# Fitting a nanobody to a Rieske domain, one substitution at a time

This site posed a problem of mixed chemistry. Small and greasy side chains on its strands lay close to basic and acidic residues, with short helices and loops around them. A binder had to cover the nonpolar surface without leaving charged or polar groups stranded away from water.

The target was a Rieske domain-containing protein from an Acidobacteriota bacterium, possibly just one domain of it: MAGNYQELQAKMTWFKAATLDQLKERKKALVCIQGLDILIVYDSGTVHALENICSHEDASLFEGCIEGDDILCPLHSWRFNYKTGSCLTGDDFDLPVYKTKIVNNTIWVDVEE

The starting binder was a nanobody (VHH): EVQLVESGGGLVQPGGSLRLSCAASGRTDSIYTMGWFRQAPGKGRELVASIRWISGSTYYPDSVEGRFTISRDNAKRMVYLQMNSLRAEDTAVYYCAAWAPDEDGLYFDYWGQGTQVTVSS

Both chains are numbered sequentially, without an antibody numbering scheme. Every structure and binding effect here was computed, so however plausible, none is a measurement. Each trial was compared with the parent, meaning the best design up to that point.

## 1. W99R

W99R, in CDR3, was predicted to be very harmful. The tryptophan had rested against the target's F62 and E63 and hydrogen-bonded to the F62 backbone. Arginine might seem a natural partner for E63, but the variant could not be placed reliably. A flexible, charged side chain probably made poor cover for F62.

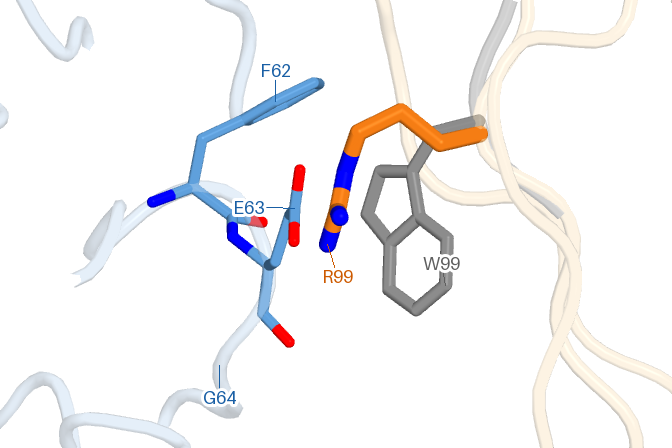
W99R laid onto the parent's pose near target F62, E63 and G64, with the old side chain gray, the new one orange and target residues blue. The close-ups each come from a single predicted structure, whose polar contacts are dashed; the text goes by what most predictions agree on, which may be fewer bonds.

## 2. L106H

The prediction for L106H, also in CDR3, was harmful. Histidine touched the same target residues as leucine, A18 and V31. Their side chains offer no hydrogen-bonding partners, so a polar ring likely gained little in return for giving up water.

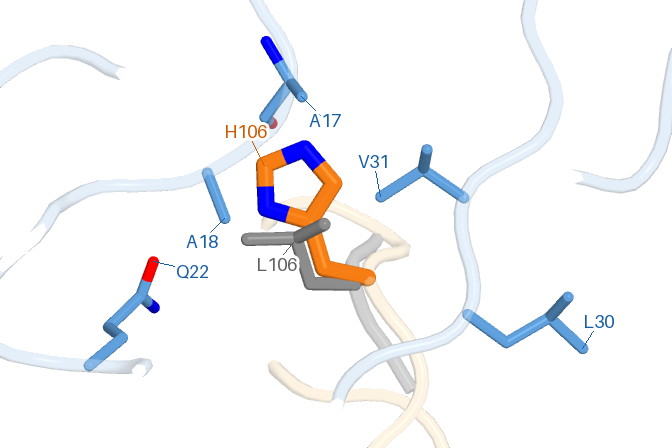
L106H beside target A17, A18, Q22, L30 and V31.

## 3. Y107L

Substituting leucine at CDR3 position 107 was predicted to be harmful. Like tyrosine, it made a backbone-to-backbone hydrogen bond with the target's L30 and lay against L30 and F62. The unchanged contacts did not explain the loss.

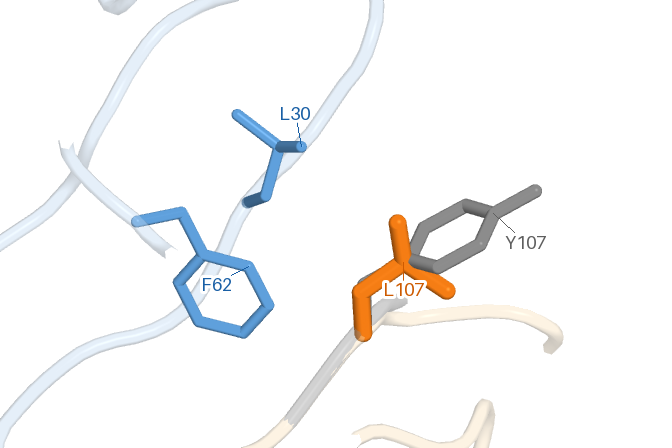
Y107L next to target L30 and F62.

## 4. F108T

F108T was predicted to be strongly harmful. This CDR3 phenylalanine had nestled among the target's Q22, R26 and A29, where a flat ring could cover both alanine and the carbon stems of polar side chains. Threonine was probably too small to fill that space, and no dependable binding arrangement emerged.

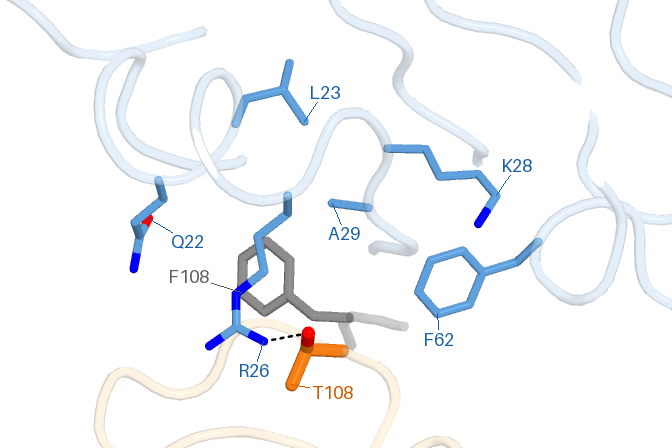
F108T with target Q22, R26, K28, A29 and F62 around it.

## 5. F108Y

For F108Y, the predicted effect was severely harmful. Tyrosine offered the same ring that had met the target's Q22, R26 and A29, yet the complex became uncertain. Aromatic character was evidently not enough, perhaps because the added hydroxyl lacked room or a partner.

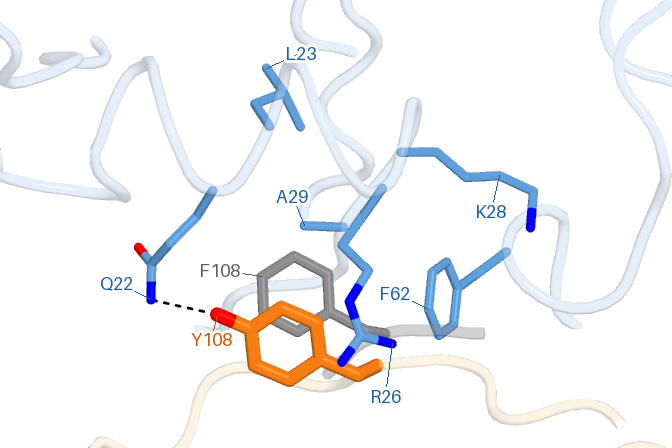
F108Y among target Q22, L23, R26 and A29.

## 6. D109S

D109S, in CDR3, was predicted to be highly harmful. The aspartate had formed a salt bridge with the target's K28. Serine is shorter and neutral, and the lost charge pairing may be why the variant had no trustworthy placement.

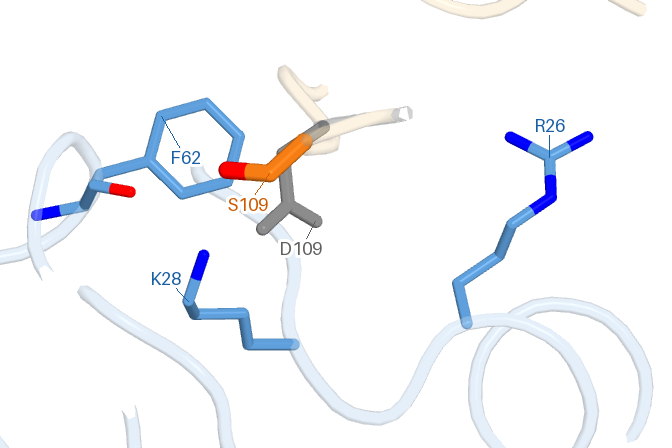
D109S overlaid on the parent's pose near target R26, K28 and F62.

## 7. W99V

W99V was predicted to be helpful and became the new parent. Valine still touched the target's F62, but gave up tryptophan's backbone hydrogen bond and its contact with E63.

The nanobody also settled differently. Its Y32, in CDR1, now lay against the target's L30 and D37 and hydrogen-bonded to D37. Meanwhile, binder R52 lost its salt bridge to E63, binder F37 left C65, and binder Y107 left F62. A compact nonpolar residue apparently allowed a better overall fit, even at the cost of attractive individual contacts.

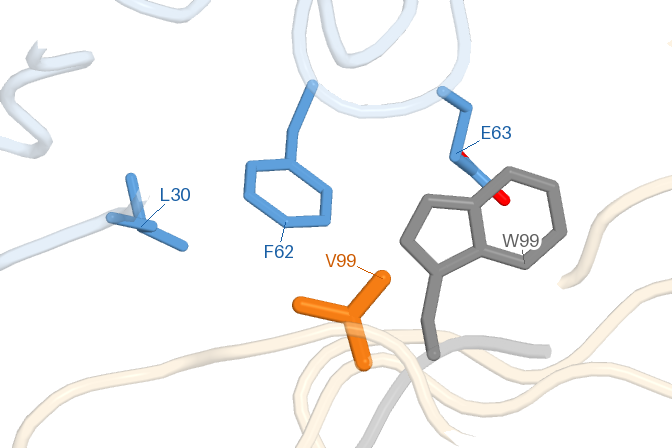
W99V beside target L30, F62 and E63.

## 8. D109A

On the W99V parent, D109A was predicted to be very harmful. In this arrangement the aspartate had paired with the target's R26, through both a salt bridge and a backbone hydrogen bond, and had touched F62. Alanine left the placement unresolved, again suggesting a need for negative charge here.

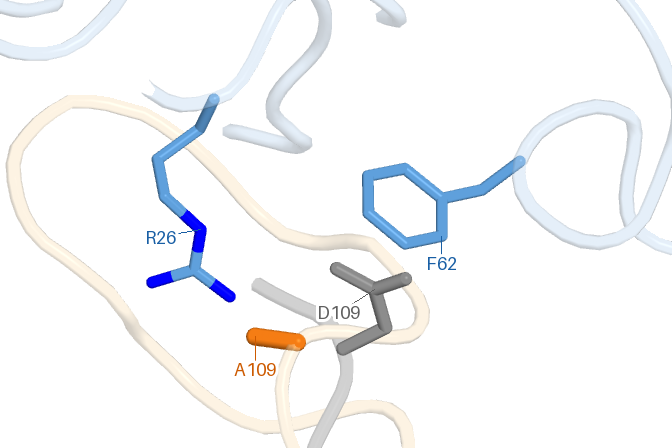
D109A superimposed on the parent's pose by target R26 and F62.

## 9. Y107E

A strongly harmful effect was predicted for Y107E. The tyrosine had been lying against the target's L30 and C32 while keeping its backbone bond to L30. Glutamate yielded no credible complex, possibly because a full negative charge was costly beside these nonpolar side chains.

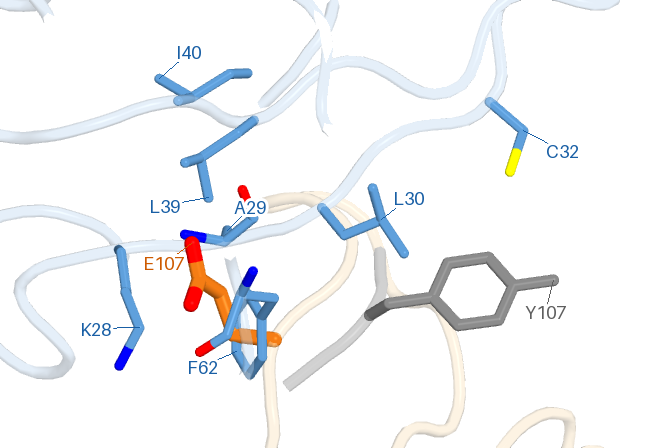
Y107E set onto the parent's pose near target K28, L30, C32 and F62.

## 10. F108Y

Tried on the W99V parent, F108Y was again predicted to be severely harmful. Phenylalanine had kept its place among the target's Q22, R26 and A29 through the rearrangement, and tyrosine once more gave an unreliable model. The apparent intolerance of a hydroxyl thus held in both backgrounds.

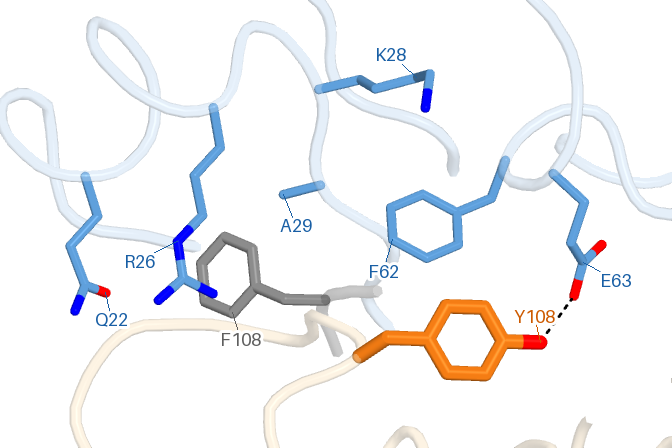
F108Y near target Q22, R26, A29 and F62.

## 11. I54S

I54S, in CDR2, was predicted to be helpful and joined W99V in the parent. Neither isoleucine nor serine touched the target consistently, so contacts could not account for the gain. Serine may have suited an exposed loop better, but that was only a guess.

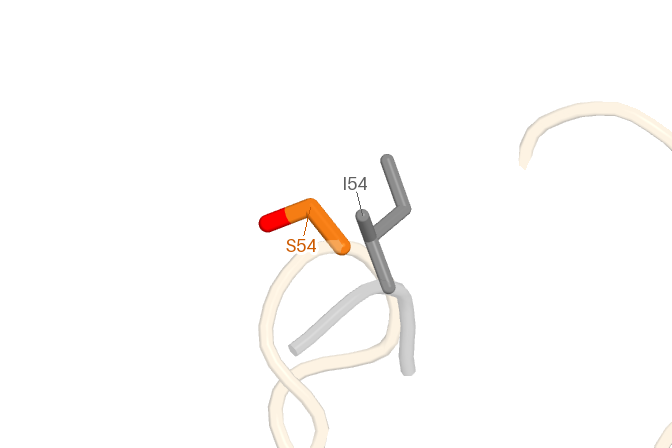
I54S, with no target residue close enough to be drawn.

## 12. D109A

With I54S in place, D109A remained very harmful in the prediction. The aspartate had still been bonded to the target's R26 and touching F62. Alanine could not supply the salt bridge, and the binder's position again became uncertain.

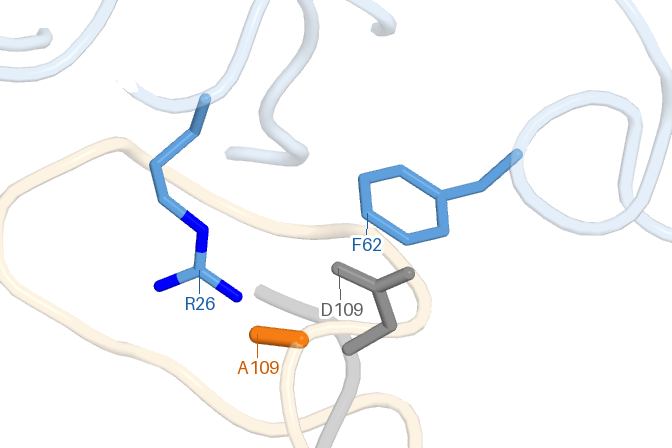
D109A laid over the parent's pose beside target R26 and F62.

## 13. D109N

D109N was predicted to be highly harmful as well, with no reliable complex. Asparagine has nearly the size and shape of aspartate and can form hydrogen bonds, but it cannot make a salt bridge with the target's R26. Together with serine and alanine, it pointed to charge as the feature that mattered.

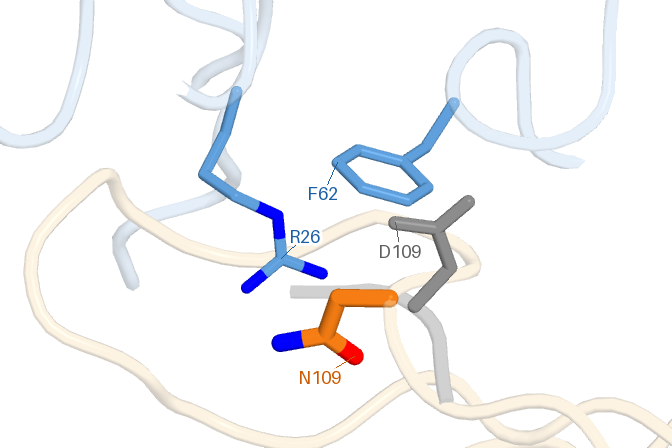
D109N placed on the parent's pose with target R26 and F62.

## 14. L106I

L106I was predicted to be helpful and was carried forward with W99V and I54S. In the parent, leucine had touched the target's A18, Q22 and A29. Isoleucine instead met A17, A18 and V31, all small or branched nonpolar residues on strands, and binder Y32 gained contact with target C32. Branching nearer the backbone likely improved the fit while keeping the hydrocarbon character that histidine lacked.

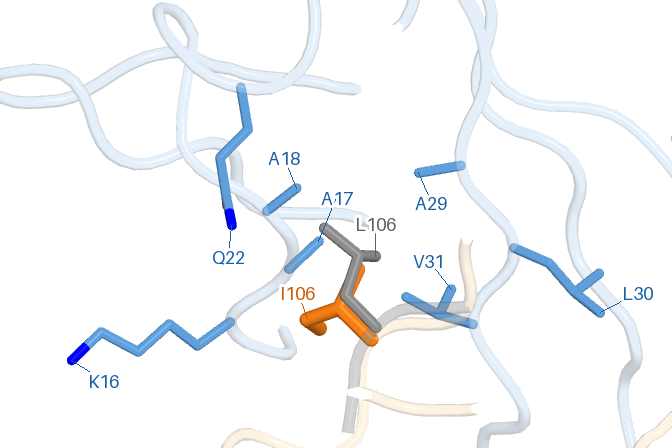
L106I among target A17, A18, Q22, A29 and V31.

## 15. R52T

The CDR2 substitution R52T was predicted to be harmful. Arginine had reached the backbone of the target's D58 with a hydrogen bond, whereas the shorter threonine made no lasting contact. Binder Y59 picked up a hydrogen bond to the backbone of target S60, but this apparently did not compensate.

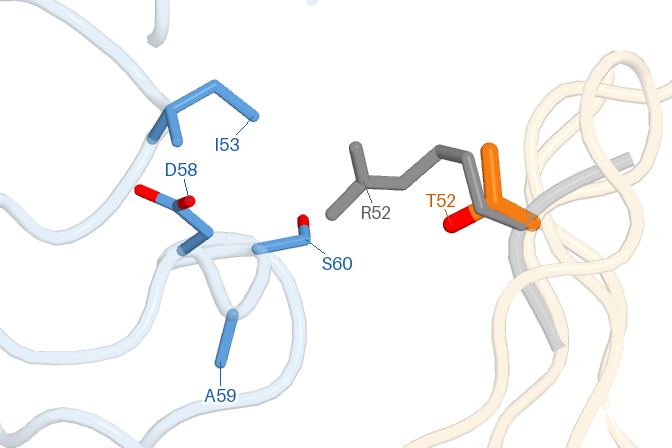
R52T near target I53, D58, A59 and S60.

## 16. Y107N

Y107N was predicted to be harmless, about level with the parent, which kept its tyrosine. Asparagine preserved the backbone pairing and side-chain contact with the target's L30. It lost the contact with C32 but added a hydrogen bond to the L30 backbone, which may have offset that loss. The ring was therefore dispensable here, although leucine and glutamate on earlier parents had shown that not every replacement would do.

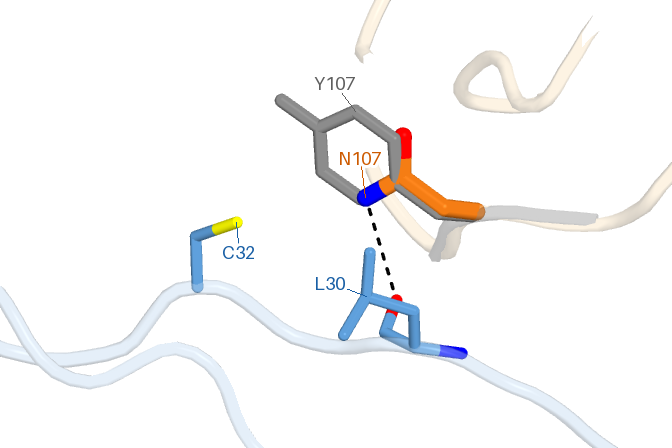
Y107N alongside target L30 and C32.

## 17. Y32R

In CDR1, Y32R was predicted to be strongly harmful. Tyrosine had lain against the target's L30, C32 and D37 and hydrogen-bonded to D37 and N52. Arginine kept L30 and formed a salt bridge with D37, but lost C32 and N52.

Elsewhere, binder D109 gained a salt bridge to K28. However, binder R52 and D62 lost their hydrogen bonds to the target's D58 backbone and H76, respectively, and binder Y59 left target A59. The new charge pairs seemed a poor exchange for a ring that served both nonpolar and polar neighbors.

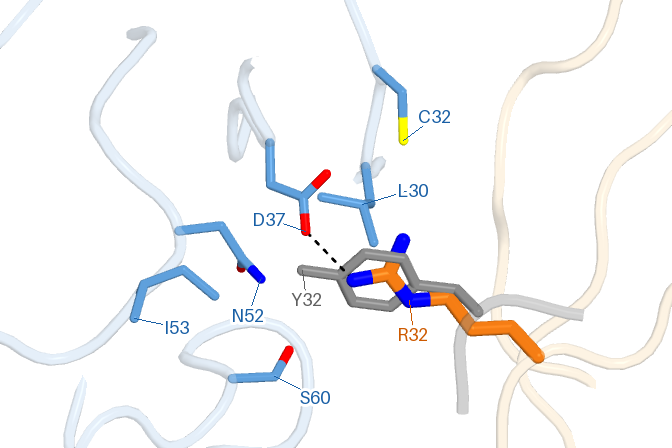
Y32R beside target L30, C32, D37 and N52.

## 18. V99W

Restoring tryptophan with V99W was predicted to be harmful, so valine stayed. The ring regained its contact with the target's E63 and its hydrogen bond to the F62 backbone. The nanobody moved as well: its F37 and R45 met target C65, and its R52 paired with E63 again. However, binder Y32 lost its contacts with target L30 and C32 and its hydrogen bond to D37. This mirrored trial 7 and suggested that bulk at position 99 competed with the seating of Y32.

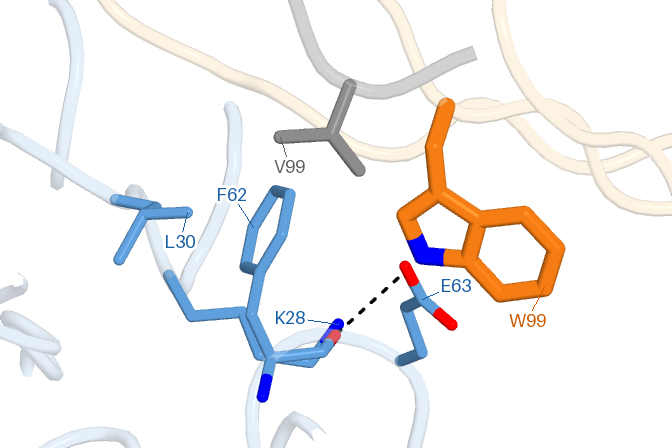
V99W near target K28, L30, F62 and E63.

## The resulting design and what the target wanted

The best design combined I54S, W99V and L106I. It was predicted to bind far better than the start, with a confidently modelled interface.

Its sequence was: EVQLVESGGGLVQPGGSLRLSCAASGRTDSIYTMGWFRQAPGKGRELVASIRWSSGSTYYPDSVEGRFTISRDNAKRMVYLQMNSLRAEDTAVYYCAAVAPDEDGIYFDYWGQGTQVTVSS

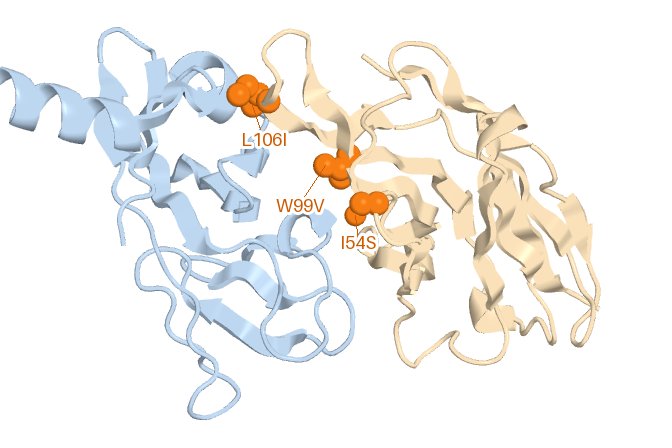
The whole final complex, with the target pale blue, the binder pale orange and the side chains that differ from the start as orange spheres.

The predictions favored a CDR3 with closely matched side chains: compact valine at 99 against target F62, isoleucine at 106 against A17, A18 and V31, phenylalanine at 108 among Q22, R26 and A29, and negatively charged aspartate at 109 beside R26. Position 107 paired its backbone with target L30 and accepted tyrosine or asparagine.

Outside CDR3, they favored tyrosine at 32, spanning target L30, C32, D37 and N52, and the reach of arginine at 52 toward the D58 backbone. Serine was preferred at 54 for reasons the interface did not reveal. Binder T33 and S50 hydrogen-bonded to target E63, and binder L47, Y59, P61 and D62 met the loop from P74 to H76, though none of these was varied.

The predictions argued against bulk or positive charge at 99, histidine at 106, leucine or glutamate at 107, a smaller or hydroxyl-bearing residue at 108, and neutral residues at 109. They also disfavored shortening R52 or trading the ring of Y32 for a salt bridge.